The target is the flagellar transcriptional regulator FlhC from Gammaproteobacteria.

Target sequence: MKLAAFHQFETAIALLQRGMHVSIVSHITHINPKTLRSLVREIHGKRPVSGQMTSSSGILRTRAVQASASVFAVLYRSSAGSRIFDGIELTDFLAAYDRYLALAGEITQPNTQKIPIDITQAWVIARDIQTGAAYFQSCRRCHIDYLLADDSRTPPSCPICALNKQGASQSVGE

Starting minibinder: MSKEKKREELDKEFKKIKKKLRKKVKKVRKKSKDEDEENKIADLLGYLHKTADRILRFFERRIRRQ

Co-folded model of the target and the binder:
């Protein structure tokens, strides 16, 4: 199994280079977390940042972050189609995240650096889409698909319409 | 459609959209030097979201056949 182990290490490096949480990389690759932490030091020159992972409801706490995460989710669905509801194909996930990050990077400024989601958050969203804990909703006004999390008390309105502060009111009075 | 061909078509559409997004960002930042940052982010997120949704609709249309 030397070739399979080599592919697992290639995968692990690709995920760690993108900053994925060690526990998730260990789950995906079956590589011992101790080995992965050593790889992080080689790749990034410092120890992995420890931290708690959150749910999709914890990620989608602001309108701006919800809109940004919805962009990732739509790109992910474009890449993998209906199979996103049955599992996570890693190649399709990474392609979608790389596209998302490139686009989000074009609009980000230092004071908005929290609006793009990181790869760990993107993975949590992909997992929650697979399980149904996160799902798409179509906006009745602008018809854009956006992401909702199952454990919210009530479904929020479309984040794009909310960010535009009653976009319909600007066309009223004609 | 094969996975490889789909990825090529996605890469083509992505490049077009990224180029258009860069132009949109430049315009917004030039016009809006003194404007509220919140409004700029909302405009750009809306544009980006609409653009990403267009990609999704493009591929769903091609897949809906038998």
């Amino acid at each position: 199994m030397k070739l399979a182990a080599f592919h697992q290490f290639e995968t692990a490096i690709a995920l760690l280079q993108r900053g994925m949480h060690v526990s998730i990389v260990s789950h995906i690759t079956h590589i011992n977390p101790k080995t992965l932490r050593s790889l992080v030091r080689e790749i990034h020159g410092k120890r992995p940042v420890s931290g708690q992972m959150t749910s999709s409801s914890g990620i989608l706490r602001t309108r701006a972050v919800q809109a940004s995460a919805s962009v990732f989710a739509v790109l992910y669905r474009s890449s993998a189609g209906s199979r996103i509801f049955d599992g996570i194909e890693l190649t399709d996930f990474l392609a979608a995240y790389d596209r998302y990050l490139a686009l989000a990077g074009e609009i980000t400024q230092p004071n908005t650096q929290k609006i793009p989601i990181d790869i760990t958050q993107a993975w949590v969203i992909a997992r929650d889409i697979q399980t149904g804990a996160a799902y798409f909703q179509s906006c009745r006004r602008c018809h854009i698909d956006y992401l909702l999390a199952d454990d919210s008390r009530t479904p929020p309105s479309c984040p794009i319409c909310a960010l535009n502060k009653q976009g319909a009111s600007q066309s009223v009075g004609e | 459609m094969s996975k490889e061909k789909k990825r090529e078509e996605l890469d083509k559409e992505f490049k077009k959209i990224k180029k258009k997004l860069r132009k949109k960002v430049k315009k917004v930042r030039k016009k809006s030097k003194d404007e509220d940052e919140e409004n700029k982010i909302a405009d750009l997120l809306g544009y980006l979201h609409k653009t990403a949704d267009r990609i999704l609709r493009f591929f769903e249309r091609r897949i809906r056949r038998q």

All structures and binding effects described here are computed, and none has been measured.

The first variant mutates the binder from L to V at position 10, and it underperforms the starting design in silico. L10, in the binder's first helix, rests against the target's S79 and R99, and V10 keeps those neighbours. Valine is shorter and less comfortable in a helix, so it may fill the space less well. The starting sequence remains the working design.

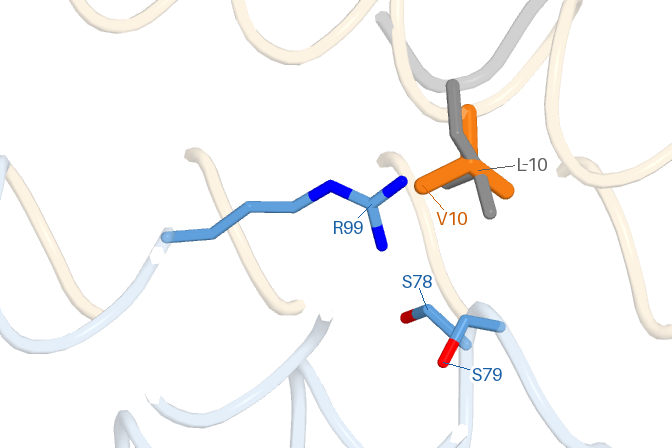
L to V at position 10 beside the target's S78, S79 and R99, with the old side chain in gray, the new one in orange and target residues in blue. In every panel, a dashed line is a polar contact in that particular model; only those that persist from model to model count as bonds in the text.

Changing L to F at position 44, in the second helix, also ranks worse. Both side chains lie against the target's I107, and the binder's H49 picks up a contact with target S70. The ring finds no new partner of its own, which suggests that extra bulk is no help here.

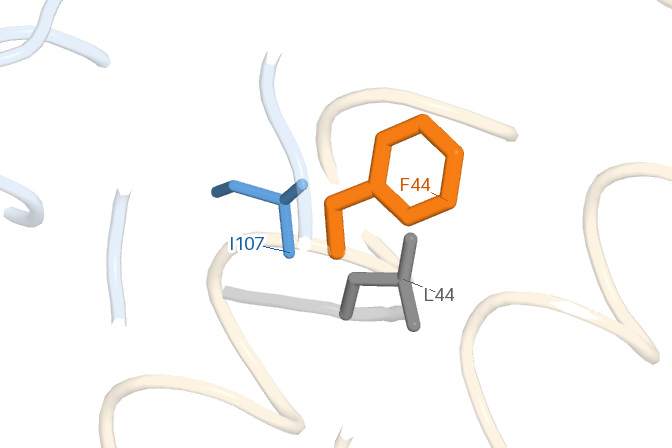
L to F at position 44, next to the target's I107.

With E to K at position 35, the ranking is about level. This residue sits in the loop between the binder's helices and makes no lasting contact with the target in either form, which probably explains why its charge can be reversed. Elsewhere, binder I17 meets target L103 and binder R57 pairs with target D145, without a clear benefit. The mutation is not kept.

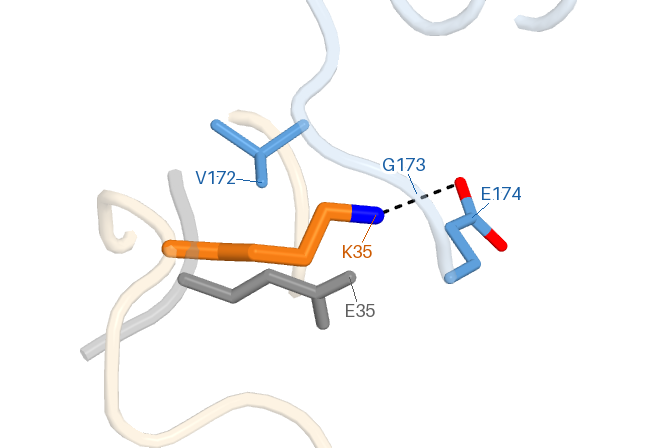
E to K at position 35, with the target's V172, G173 and E174.

The next variant combines R to H at position 7, K to L at position 18 and L to N at position 44. It ranks far worse, and the complex cannot be modelled reliably. In the working design, R7 forms a salt bridge with the target's D92, K18 lies against target L103, and L44 covers target I107. Losing a charge pair or making a hydrophobic contact polar could each hurt, but this variant cannot separate the mutations' effects.

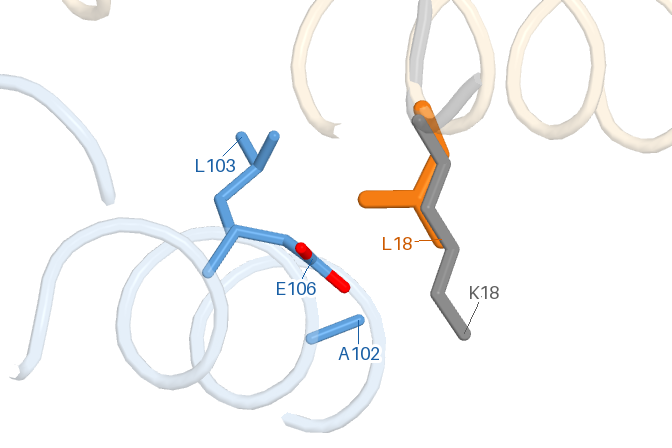
K to L at position 18, near the target's A102, L103 and E106.

R to K at position 22 performs much like the working design and is not adopted. In the first helix, R22 both leans on the target's E106 and forms a salt bridge with it. K22 keeps the contact without the bridge, while binder R57 gains a bridge to target D145. Either the pairing with E106 matters little or the new one compensates.

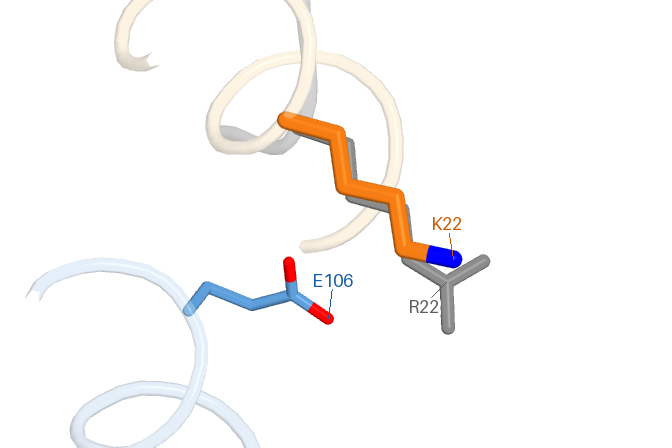
R to K at position 22, beside the target's E106.

E to K at position 37 underperforms in silico. E37, early in the second helix, only grazes the target's Q109, N111 and T112, and K37 grazes just T112. Binder H49 gains target S70, but binder R29 loses its hydrogen bond to the backbone of target I107. The charge reversal may shift this end of the binder enough to break that bond.

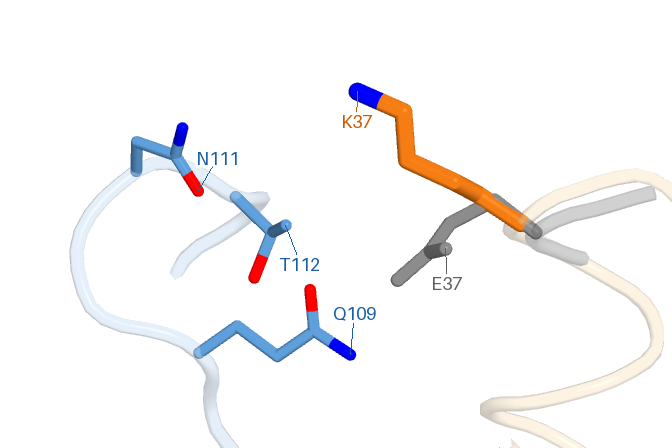
E to K at position 37, with the target's Q109, N111 and T112.

A variant with H to L at position 49, L to M at position 56 and E to I at position 60 outperforms the working design in silico and replaces it. All three sit along the second helix. H49 lies among the target's V71, I144, Y146 and I160 and hydrogen bonds to the backbone of D145. L49 gives up that bond and Y146, keeps the aliphatic neighbours and adds S70, plausibly a better match for a largely hydrophobic pocket.

M56 retains the leucine's contacts with target V74, R77 and S78 and reaches D145, though a backbone hydrogen bond to S78 disappears. I60 rests against target R77, where E60 made a salt bridge. Elsewhere, binder I41 and L48 take over from L45 in touching target I107, and binder R57 pairs with target D145. The gain belongs to the mutations as a set.

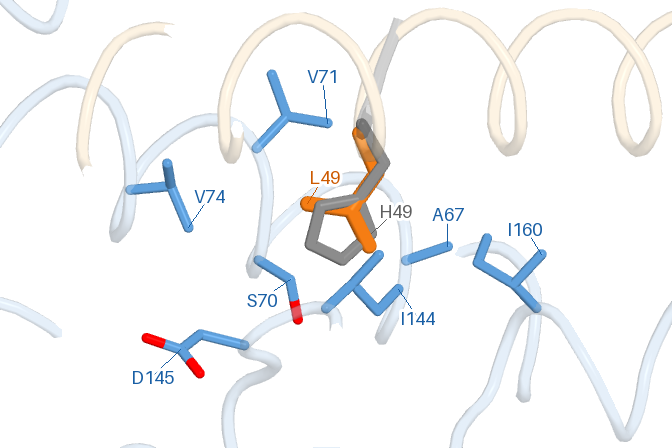
H to L at position 49, among the target's A67, S70, V71, V74, I144, D145 and I160.

On this new background, I to F at position 60 ranks worse. The ring leaves the target's R77 for S78 and G81, and binder L45 displaces L48 at target I107. Glutamate and isoleucine both engage R77 in their different ways, whereas phenylalanine seems poorly shaped to do so.

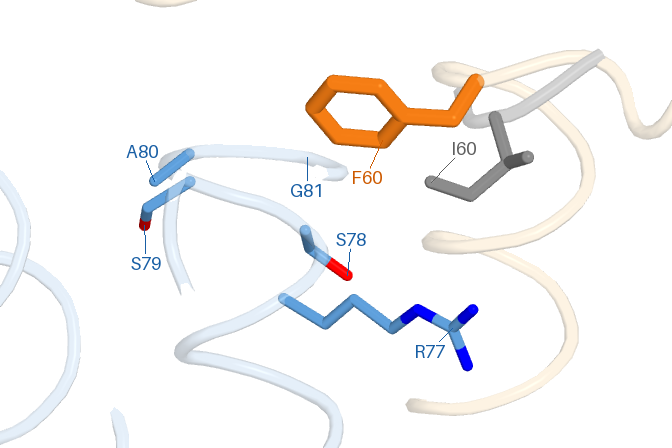
I to F at position 60, alongside the target's R77, S78, S79, A80 and G81.

Mutating F to Y at position 59 underperforms by a wide margin in silico. F59, in the second helix, merely brushes the target's S78, and Y59 has no stable partner on the target. Further away, binder I41 and L48 lose target I107 as L45 gains it. The local contacts do not explain so large a drop, although the added hydroxyl might disturb how the binder's own helices fit together.

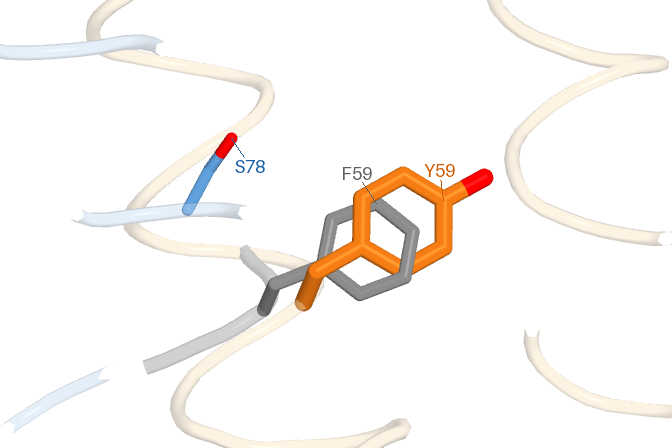
F to Y at position 59, near the target's S78.

The variant carrying M to F at position 56 ranks worse. M56 extends across the target's V74, R77, S78 and D145, while F56 keeps only R77 and S78. Once more, binder L45 replaces L48 at target I107. Leucine and methionine both reach V74, so this site appears to suit an aliphatic chain better than a rigid ring.

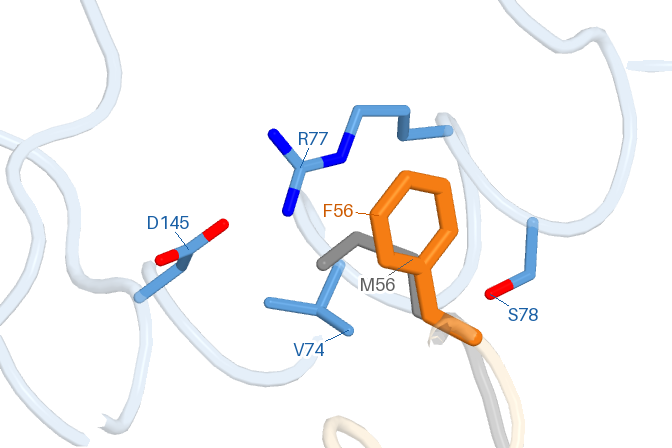
M to F at position 56, with the target's V74, R77, S78 and D145.

Together, F to L at position 14, I to W at position 17 and L to Q at position 49 rank far worse, leaving no trustworthy model of the complex. In the working design, F14 covers the target's R99, A102 and L103, I17 also touches L103, and L49 fills the pocket by V71. The variant reshapes the first helix's hydrophobic face and puts a polar group in that pocket, and any of these changes could be responsible.

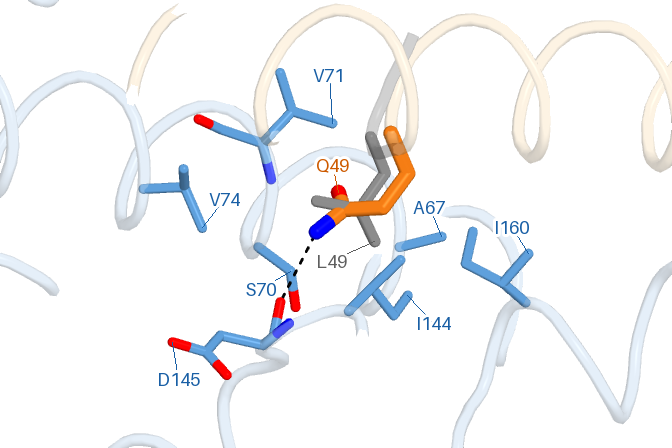
L to Q at position 49, among the target's A67, S70, V71, V74, I144, D145 and I160.

On its own, L to S at position 49 underperforms in silico. Serine still touches the target's I144 and I160 but no longer reaches S70 or V71. Binder L45 gains contacts with target I107 and I115, yet binder K18 loses target E106, and binder R29 and I41 both let go of I107. A small polar side chain probably leaves the pocket underfilled, supporting the idea that leucine suits it.

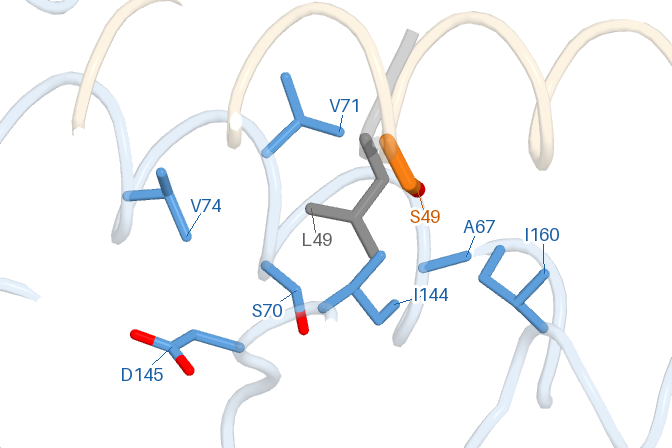
L to S at position 49, surrounded by the target's A67, S70, V71, V74, I144, D145 and I160.

R to P at position 7 ranks worse. In this comparison R7 only skims the target's D92 and R99, and P7 skims R99 alone. Contacts also shuffle along the second helix, where M56 gains a backbone hydrogen bond to target S78 and L48 loses target I107. Proline removes the positive charge near D92 and tends to distort helices, and either could contribute.

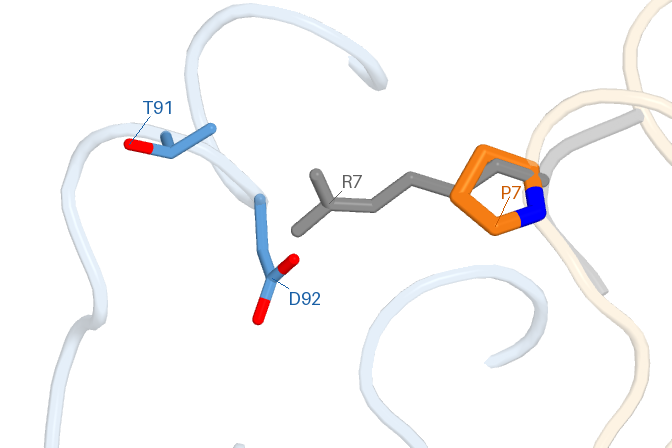
R to P at position 7, near the target's T91 and D92.

Replacing D with L at position 11 ranks far worse. D11, in the first helix, forms a salt bridge with the target's R99, whereas L11 finds no lasting partner. The effects reach the second helix, where D53 loses target I144 and its hydrogen bond to the D145 backbone, and M56 loses target V74. The charge pair with R99 may therefore help seat the whole binder.

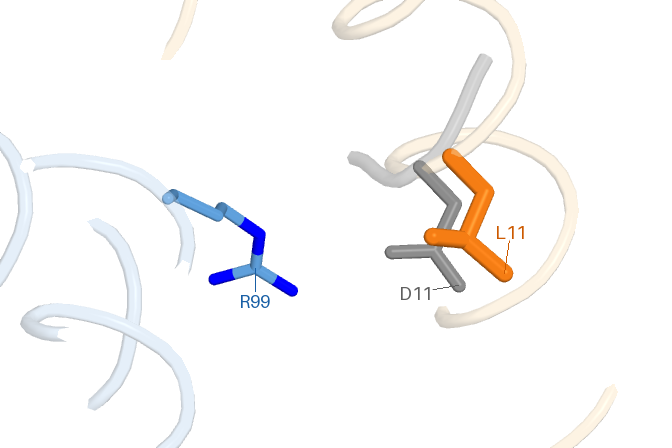
D to L at position 11, beside the target's R99.

I to A at position 63 outperforms in silico and joins the working design. Neither residue, near the end of the second helix, makes persistent contact with the target. Binder D53 settles against target D145, while binder I41 loses target I107. These shifts do not clearly explain the gain, though alanine favors helices and may suit the binder's own fold.

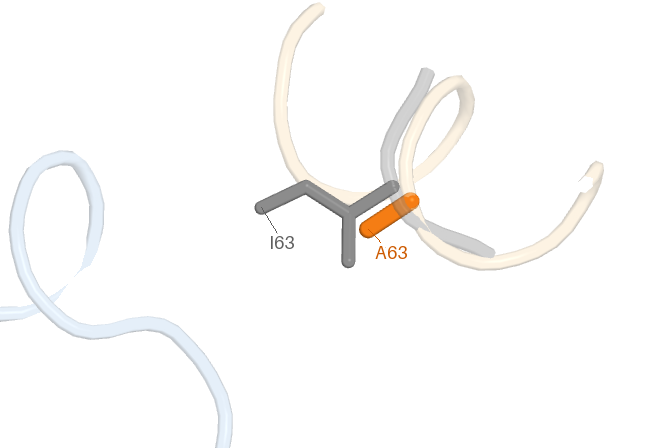
I to A at position 63, with no target residue close enough to be drawn.

Against this updated design, R to L at position 7 ranks worse. Here R7 forms a salt bridge with the target's D92, while L7 only brushes target R99, and binder D53 loses its side-chain contact with target D145. Leucine is at home in a helix, so this result and the proline result together point toward the loss of arginine's charge and reach as a shared cost.

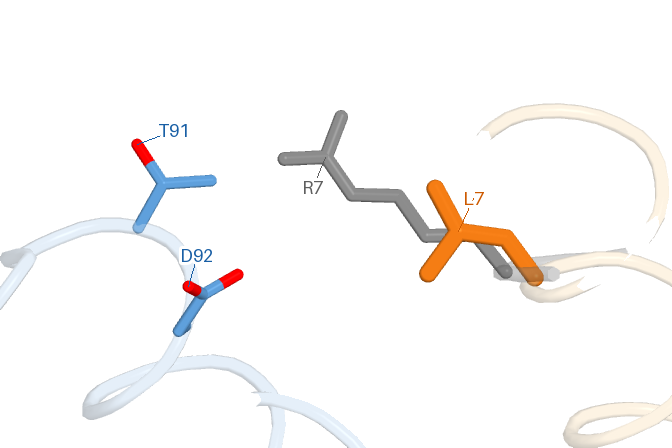
R to L at position 7, with the target's T91 and D92.

N to R at position 39 underperforms in silico. N39, in the second helix, makes a glancing contact with the target's Q170, and R39 holds none. Binder R29 also loses its hydrogen bond to the backbone of target I107. As at position 37, added positive charge may unsettle a part of the binder already rich in lysine and arginine.

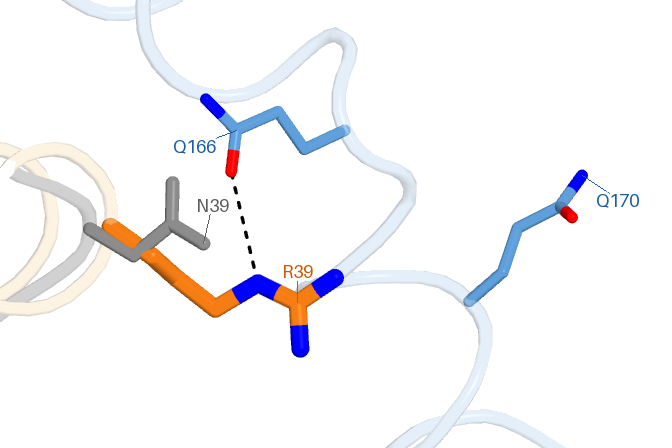
N to R at position 39, near the target's Q166 and Q170.

Tried alone, K to L at position 18 ranks worse. Both side chains lie against the target's L103 and E106, but only lysine can complement the glutamate's charge. Binder I41 and A52 gain target T112 and V74 respectively, while binder I17 loses target L103, R29 loses its bond to target I107, and D53 loses a contact with target D145. Lysine's nonpolar stem and charged tip seem the better match for this mixed surface.

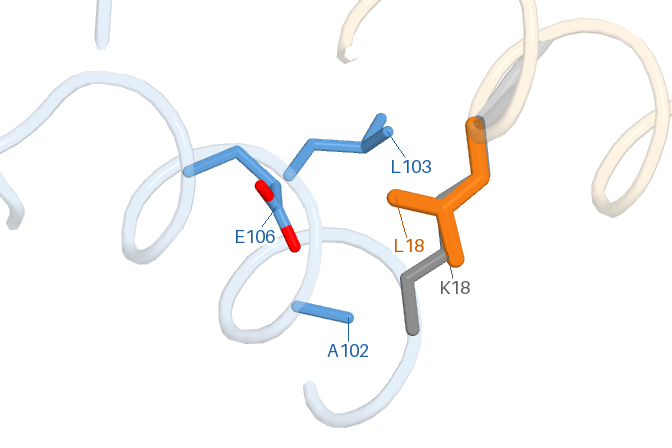
K to L at position 18, with the target's A102, L103 and E106.

The best design overall carries H to L at position 49, L to M at position 56, E to I at position 60 and I to A at position 63. It ranks far better than the starting design, and its interface is predicted with confidence.

Final sequence: MSKEKKREELDKEFKKIKKKLRKKVKKVRKKSKDEDEENKIADLLGYLLKTADRIMRFFIRRARRQ

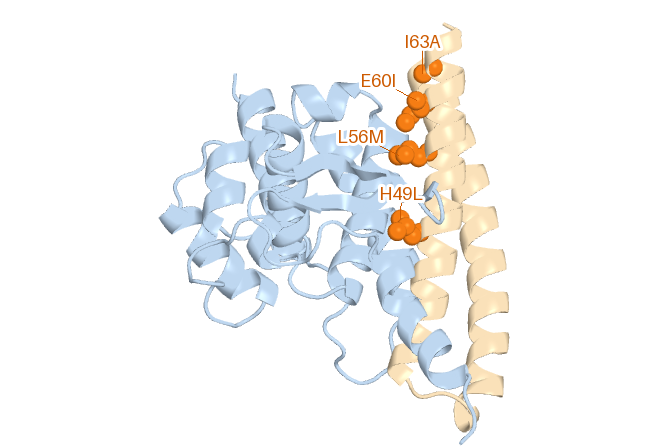
The final complex, with the target in pale blue, the binder in pale orange and the side chains that differ from the start as orange spheres.

For this target, the predictions favor a binder that covers the hydrophobic surface around V71, L103 and I107 and pairs with nearby charges. On the binder's first helix, F14, I17 and L21 cover target L103, with leucine preferred to valine at position 10. An acidic residue at binder position 11 facing target R99 appears especially important. Arginine is favored at position 7 near target D92, lysine at position 18 near E106, and either at position 22. The hydrogen bond from binder R29 to the target's I107 backbone is lost in several variants that rank worse.

On the second helix, the predictions favor aliphatic side chains: L44 against target I107, L49 between target V71, I144 and I160, M56 across target V74 to S78, and I60 against target R77. The binder's L45 and L48 extend this face, and its D53 and R57 make polar contacts with target D145. Away from the interface, alanine is preferred to isoleucine at position 63.

The predictions disfavor phenylalanine at binder positions 44, 56 and 60, tyrosine at 59, a small polar residue at 49, added positive charge at 37 or 39, and hydrophobic replacements for the charged residues at 7, 11 and 18.